The target is a response regulator receiver domain-containing protein from Lysobacter, and the sequence used here may be just one domain of it.

Target sequence: MSWRLLFVDDAEEDVELAEFALSELAVPWTRRRVATRDELIAALRDYDPHLVLCDLNLPGFCWEEARQLVFAAAPSPQFAVLTGAVEQAEHLAGLPVWDKNRLDRLPRQVSALLAPLRAAPAA

Starting minibinder, 69 residues: PSAREEREARIEERFRRLLEGLERADREARERAARARSGEELRRERREKVRREKRFVRLSRIFPSLMAQ

Folding the sequences together gives this model.
């Protein structure tokens, strides 16, 4: 099973760095980047991500709207904030907040969030 | 070569390509900055320089063994 990762981020360079950090993941995965509301809506339908990684600072489109759209999707992806400004996210209780300055943590963070989707209970 | 060694080589190659891309973008931005003529242009270039410096630092932290001494 291949993990589908959707980045909501207008900075292609930051997504390329995150992609590089995920090079060591053993599970097959793909990624797509979107930066607008319309692109996000289309990707939630046509890409059907397992995880959305959302930046806090999106031009013309707020991250809270992105969260609402992701929550309303069926099936609903996992959702995490990926930001270079973690101090702006200190009050986001109940959400994973991941730091663009510590992309060395990203493989473990992604795996921990998505690993239950791979695991099946043994009888 | 082992599968581990091949993966490490691919990671090192990708690192080098990313670093070269950041260095190229930095050179191009410095050329634009050298032509800046207004206070607004200068402030924009300082902000962009800070952003580029952050990306170099972020890249250096992804696999610390590639950057360790």
């Amino acid at each position: 099973m291949s993990w589908r990762l959707l980045f909501v981020d207008d900075a292609e360079e930051d997504v390329e760095l995150a992609e590089f950090a995920l090079s060591e993941l053993a599970v097959p995965w793909t990624r797509r980047r979107v930066a607008t509301r319309d692109e996000l809506i289309a990707a939630l339908r046509d890409y059907d991500p397992h995880l959305v990684l959302c930046d806090l600072n999106l031009p013309g489109f707020c991250w809270e709207e992105a969260r609402q759209l992701v929550f309303a999707a069926a099936p609903s992806p996992q959702f995490a904030v990926l930001t270079g400004a973690v101090e702006q996210a200190e009050h986001l209780a109940g959400l994973p907040v991941w730091d663009k300055n510590r992309l060395d943590r990203l493989p473990r963070q992604v795996s921990a969030l998505l690993a239950p989707l791979r695991a099946a209970p043994a009888a | 070569p082992s599968a581990r060694e091949e993966r490490e080589a691919r990671i090192e190659e990708r690192f080098r390509r990313l670093l070269e891309g950041l260095e190229r973008a930095d050179r191009e931005a410095r050329e634009r900055a050298a032509r800046a003529r207004s206070g607004e242009e200068l402030r924009r270039e300082r902000r962009e320089k800070v952003r580029r410096e952050k990306r170099f630092v972020r890249l250096s932290r992804i696999f610390p063994s590639l950057m360790a001494q």

The site is a helix face and its neighboring loops, where target Leu17, Phe20 and Ala21 form a nonpolar patch bordered by acidic side chains. The binder lays two helices across it. Every structure and binding effect described here is a computational prediction, plausible perhaps, but never measured. Each candidate changes binder residues in the current lead, initially the starting design, and is judged against it.

The first candidate is Arg14Pro + Arg58Thr. Arg14, in helix 1, forms a salt bridge with target Glu19 and rests on Phe20; Arg58, in helix 2, pairs with target Asp14, touches Lys100 and hydrogen-bonds to Asn101. The calculation strongly disfavors the pair. No reliable binding position emerges, perhaps because proline strains the helix while both salt bridges disappear.

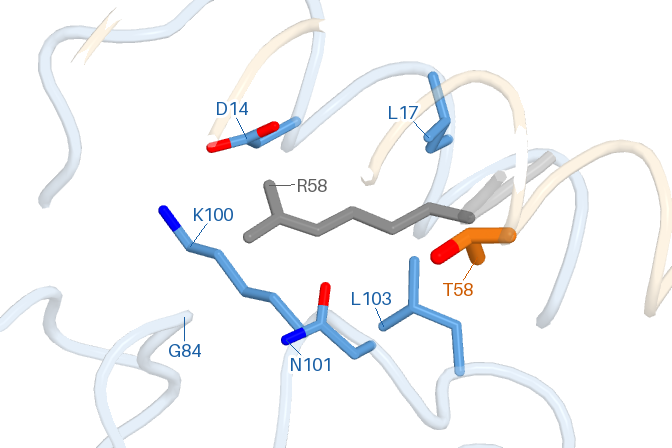
Arg58Thr near target Asp14, Lys100 and Asn101, with the old side chain gray, the new one orange and target residues blue. In every panel, a dashed line is a polar contact in that particular model; the discussion ignores those that don't recur across predictions.

Leu59Lys + Phe63Tyr alters two helix 2 residues that lie against target Phe20, with Leu59 also covering target Leu17. This candidate is expected to be a far weaker binder. Its placement is uncertain, and burying a charged lysine on the nonpolar patch is a likely cost.

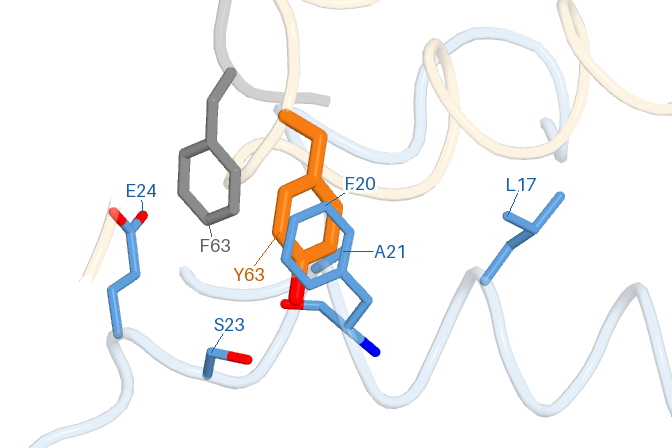
Phe63Tyr, overlaid on the current lead's pose, near target Phe20 and Glu24.

Arg14Pro + Arg61Gln + Phe63Lys replaces the partner of target Glu19, an arginine that grazes target Asn101 and Asp104, and a ring resting on target Phe20. It underperforms badly in silico. Pro14 still meets target Phe20, Gln61 remains peripheral, and Lys63 pairs with target Glu24. That salt bridge apparently cannot offset a helical proline and the lost contacts.

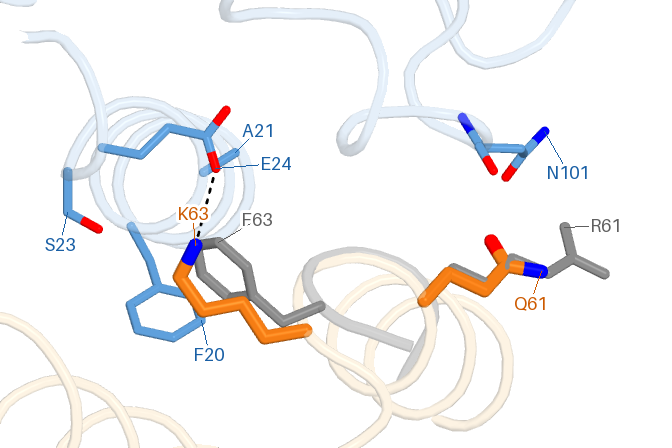
Phe63Lys and Arg61Gln with target Phe20, Glu24 and Asn101.

In Phe15Trp + Arg61Asn + Phe63Val, both original phenylalanines contact target Phe20, while Arg61 skims the loop at target Asn101. Predicted binding is essentially unchanged, and the current lead stays. Trp15 and Val63 both still touch target Phe20, and binder Arg7 and Arg10 gain salt bridges to target Glu24. These positions seem to accept some other nonpolar shapes, although the new bridges could mask a loss.

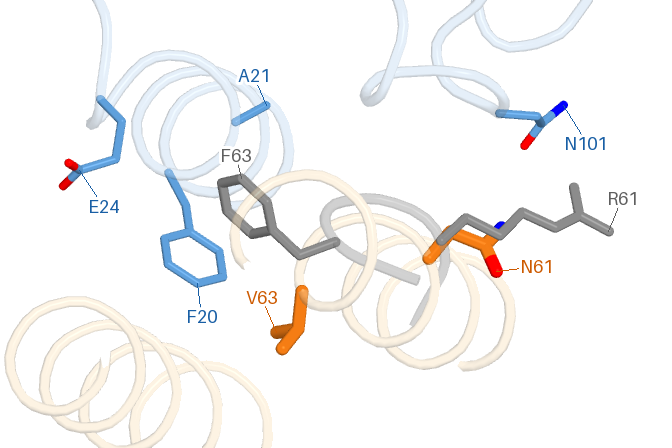
Phe63Val and Arg61Asn with target Phe20, Ala21 and Asn101.

Phe15Val + Phe63Trp changes the same two neighbors of target Phe20, this time shrinking position 15 and enlarging 63. It is predicted to impair binding severely. No dependable complex results. Since the reverse arrangement is tolerated, where the bulk sits probably matters more than the total amount of nonpolar surface.

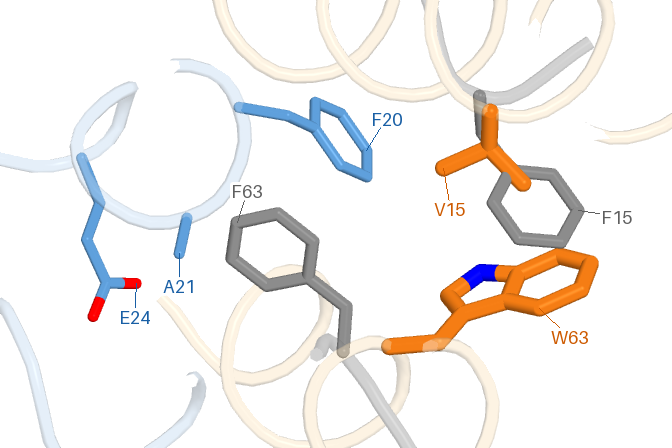
Phe63Trp and Phe15Val, superimposed on the current lead's pose, beside target Phe20 and Ala21.

Next comes Leu59Tyr + Arg61His + Ile62His. Leu59 and Ile62 both cover target Leu17 and Phe20, Ile62 also reaches target Ala21 and Leu103, and Arg61 sits at the rim. The combination is heavily disfavored by the calculation. It finds no convincing fit, suggesting that rings with polar groups substitute poorly for the aliphatic side chains at the center.

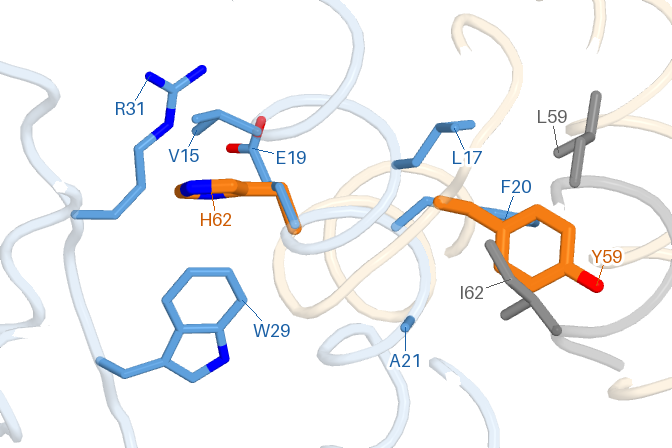
Leu59Tyr and Ile62His, placed on the current lead's pose, with target Leu17, Phe20 and Ala21.

Ile11Tyr + Arg58Ser replaces an isoleucine lying against target Phe20 and Ser23, along with the arginine bridging to target Asp14. A much weaker binder is expected. With no trustworthy pose, the cause is open: tyrosine may crowd the target helix, and serine cannot make the salt bridge.

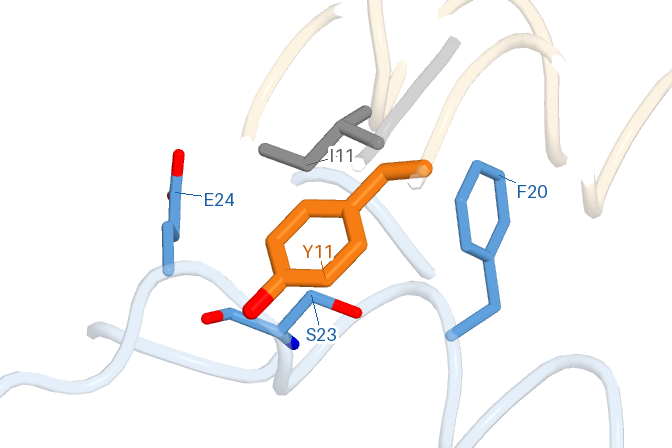
Ile11Tyr, overlaid on the current lead's pose, near target Phe20, Ser23 and Glu24.

Arg58Gln + Leu59Trp changes adjacent residues, the first engaging target Asp14, Lys100 and Asn101, the second target Leu17 and Phe20. In silico it underperforms by a wide margin. Its contacts cannot be assigned with confidence, but tryptophan may be too large for the space that leucine fills.

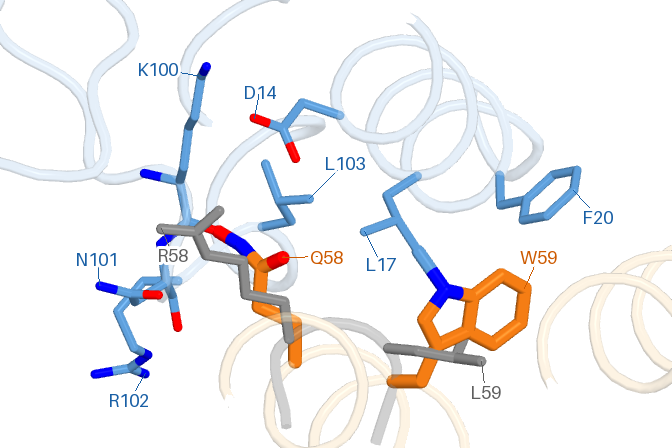
Arg58Gln and Leu59Trp with target Asp14, Leu17, Phe20 and Asn101.

Ile11Asn + Ile62Arg exchanges two isoleucines that meet target Phe20, one from each helix. The changes are predicted to impair binding greatly. The binder has no well-defined position, plausibly because polar and charged groups give up water to sit on a patch that offers them no partners.

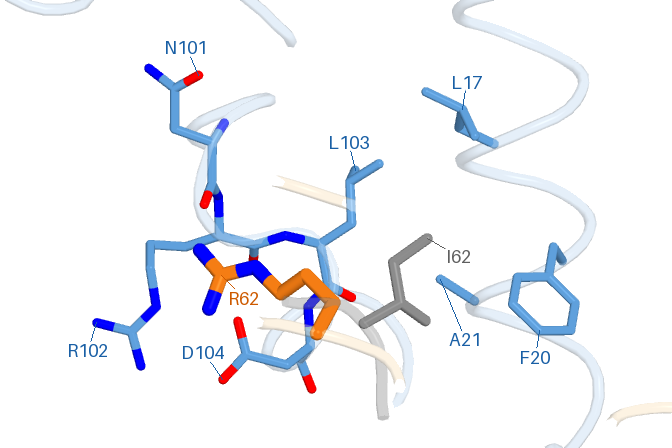
Ile62Arg, set on the current lead's pose, among target Leu17, Phe20, Ala21 and Leu103.

Phe15Tyr + Ile62Tyr adds a hydroxyl to a ring touching target Phe20 and enlarges the residue nestled among target Leu17, Phe20, Ala21 and Leu103. The calculation disfavors it sharply. No firm pose is available to explain this, though crowding at position 62 is a reasonable guess.

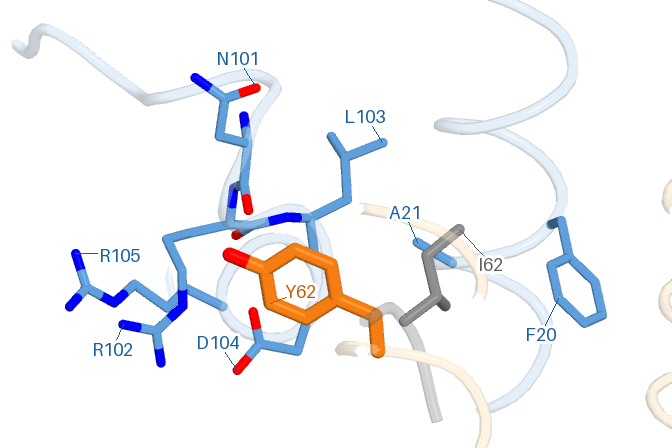
Ile62Tyr, superimposed on the current lead's pose, near target Phe20, Ala21 and Leu103.

Ile62Met + Phe63Ser changes that same central isoleucine and the adjacent ring on target Phe20. This candidate is expected to be a weaker binder. Met62 keeps all of isoleucine's partners, whereas Ser63 makes no lasting contact. Reduced cover of target Phe20 may be responsible, as may methionine's greater flexibility.

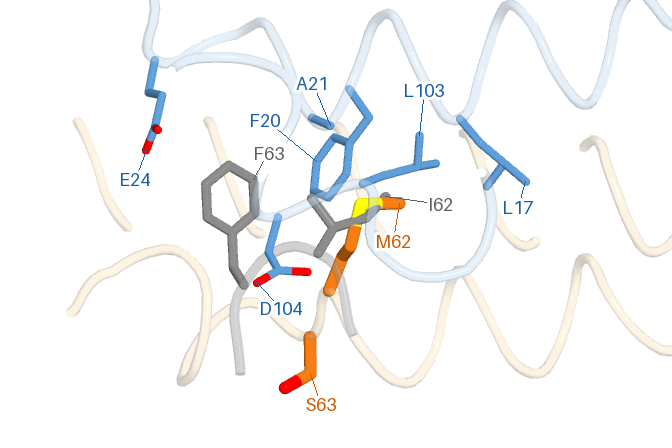
Ile62Met and Phe63Ser with target Leu17, Phe20, Ala21 and Leu103.

Arg7Met + Glu20Ala removes two charges from helix 1, neither in steady contact with the target. It outperforms the starting design in silico and becomes the current lead, so both changes carry forward. Met7 only brushes target Ser23 and Glu24, and binder Ala20 makes no lasting contact. The contacts do not explain the gain, though alanine's preference for helices could contribute.

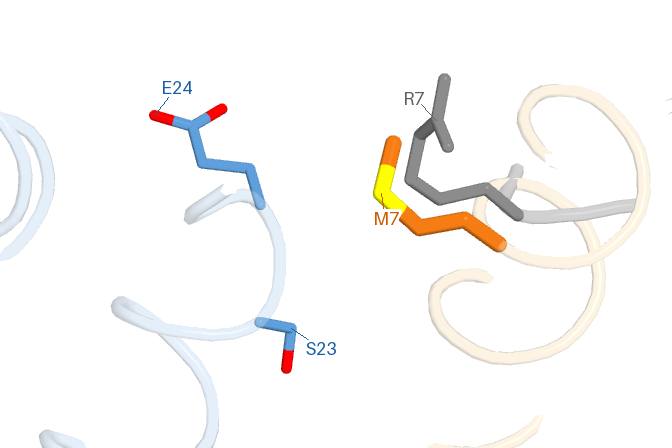
Arg7Met beside target Ser23 and Glu24.

Ala25Ser + Lys54Gln + Arg58Thr alters two residues without stable target partners, plus the arginine engaging target Asp14, Lys100 and Asn101. The set is predicted to improve binding, and all three changes enter the current lead. Ser25 hydrogen-bonds to target Glu13, Gln54 lies against target Asn101, and Thr58 meets target Leu103. Elsewhere, binder Leu18 and Leu22 reach target Glu16 and Glu13 respectively, Ile11 leaves target Ser23, and binder Arg51 takes up a salt bridge with target Asp14.

The interface thus appears to spread along both helices while another arginine takes over the charge pairing, although no single change can be credited. Arg58Thr also appears in the strongly disfavored first candidate, which shows how much an outcome depends on the accompanying changes.

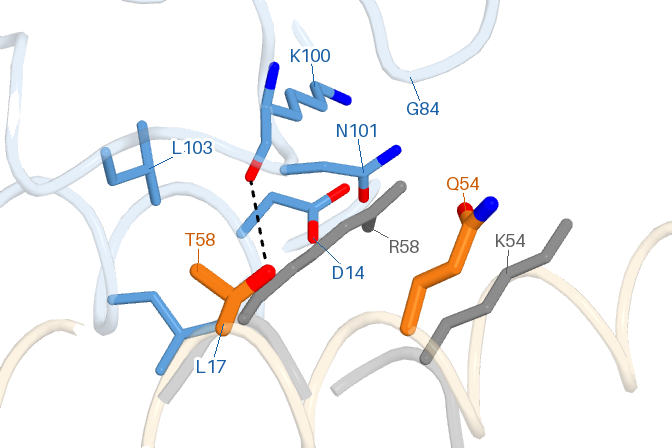
Arg58Thr and Lys54Gln with target Asp14, Lys100, Asn101 and Leu103.

Ile11Val + Phe63Arg trims a residue resting on target Phe20 and replaces a ring that now only grazes it. The pair is disfavored by the calculation. Val11 keeps its contact, and Arg63 scarcely reaches target Glu24. Binder Pro64 gains contact with target Phe20 and binder Ser65 a backbone hydrogen bond to target Glu24, but binder Arg61 and Leu66 lose target Asp104 and Phe20 respectively. The new charge may unsettle the end of helix 2.

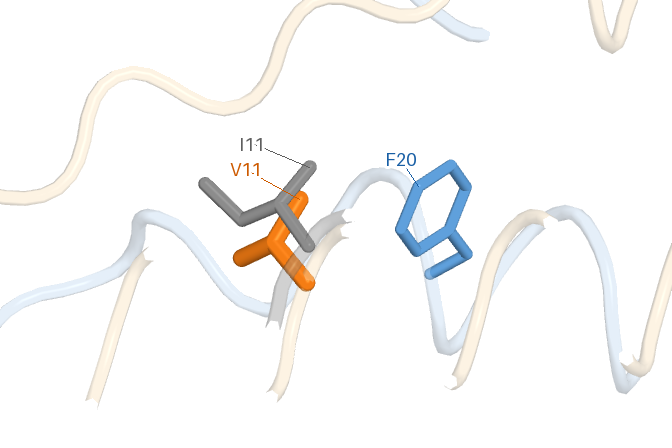
Ile11Val against target Phe20.

Ile11Val + Arg51Lys combines the same trim beside target Phe20 with a change to the arginine that bridges to target Asp14, hydrogen-bonds to Asn101 and lies near Lys100. It performs about equally in silico and is not kept. Val11 still touches target Phe20, Lys51 has no steady partner, and binder Arg55 loses its packing against target Asp14. Relief of repulsion from target Lys100 might balance these losses.

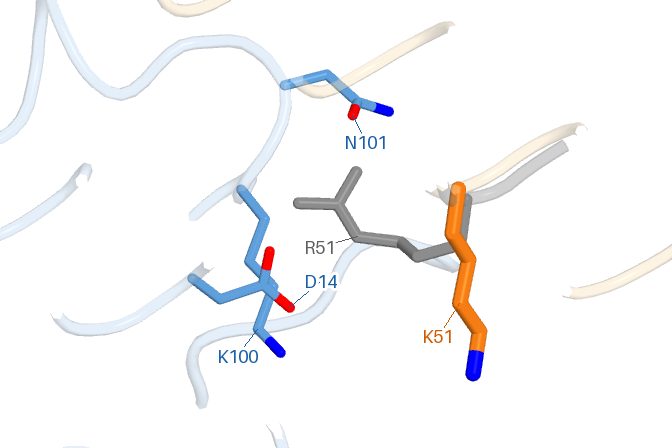
Arg51Lys with target Asp14, Lys100 and Asn101.

Phe15His + Phe63Arg replaces one ring firmly against target Phe20 and another at its edge. The result is expected to be a far weaker binder. It cannot be placed reliably. The drop exceeds that of the earlier Phe63Arg candidate, which suggests that position 15 needs a larger, less polar ring than histidine's.

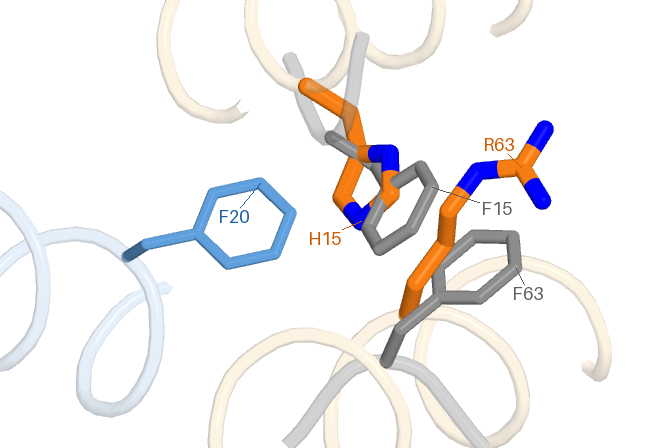
Phe15His and Phe63Arg around target Phe20.

Ile11Val + Arg17Glu again shortens the contact with target Phe20, and reverses a helix 1 charge that has no steady partner. The calculation shows no real preference, so the current lead stands. Val11 retains its contact, binder Glu17 stays free, and Arg51's charge is no longer close to target Lys100. Two neutral results containing Val11 point to Phe63Arg as the likelier liability in Ile11Val + Phe63Arg.

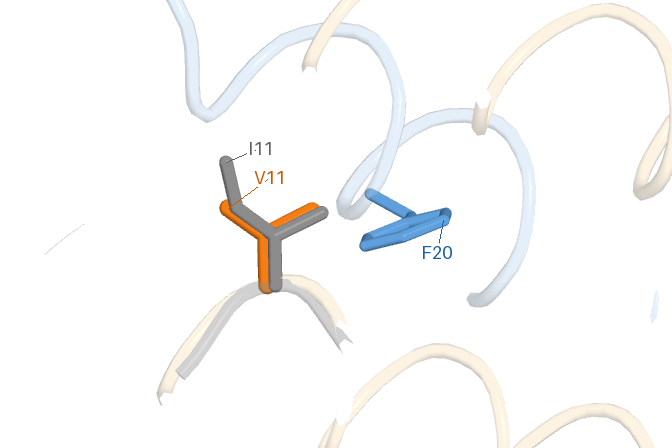
Ile11Val next to target Phe20.

Arg14Gln + Leu59Arg changes two residues lying on target Phe20, with Leu59 also against target Leu17. A large impairment of binding is predicted. No credible pose emerges, as with every other candidate that replaces Leu59. A charge on the nonpolar patch is the probable cause, although position 59 is never changed alone.

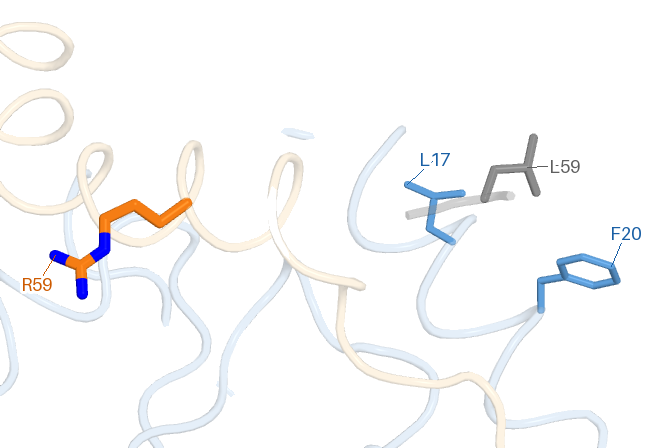
Leu59Arg, overlaid on the current lead's pose, with target Leu17 and Phe20.

The best design overall carries Arg7Met + Glu20Ala + Ala25Ser + Lys54Gln + Arg58Thr. It is expected to be a much stronger binder than the starting design, and its interface is predicted with confidence.

Final sequence: PSAREEMEARIEERFRRLLAGLERSDREARERAARARSGEELRRERREKVRREQRFVTLSRIFPSLMAQ

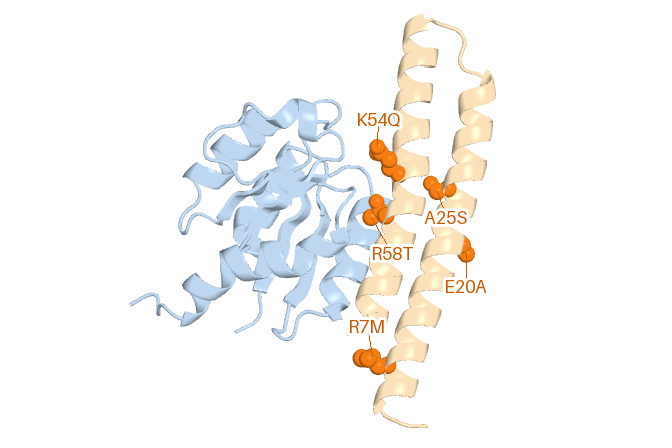
The whole final complex, with the target pale blue, the binder pale orange and side chains that differ from the start as orange spheres.

Against this target, the predictions favor a close nonpolar fit around target Phe20 and Leu17. Binder Ile11, Arg14, Phe15 and Leu18 approach from helix 1, and Leu59, Ile62 and Leu66 from helix 2. Leucine at 59 and isoleucine at 62 fare best, position 15 appears to want a large hydrophobic ring, and position 11 accepts isoleucine or valine. Position 63 seems best kept nonpolar and no larger than phenylalanine.

Around that core, the favored design sets Ser25 against target Glu13, Gln54 against target Asn101 and Thr58 against target Leu103. Binder Arg61 hydrogen-bonds to the backbone of target Asn101, while binder Arg51 and Arg55 pair with target Asp14, although the Arg51 bridge looks dispensable. The calculation disfavors candidates that put proline within helix 1, bring charged or polar groups onto the central patch, or place rings at positions 11, 59 or 62. The predicted gains come from keeping the core intact and adjusting the residues around it.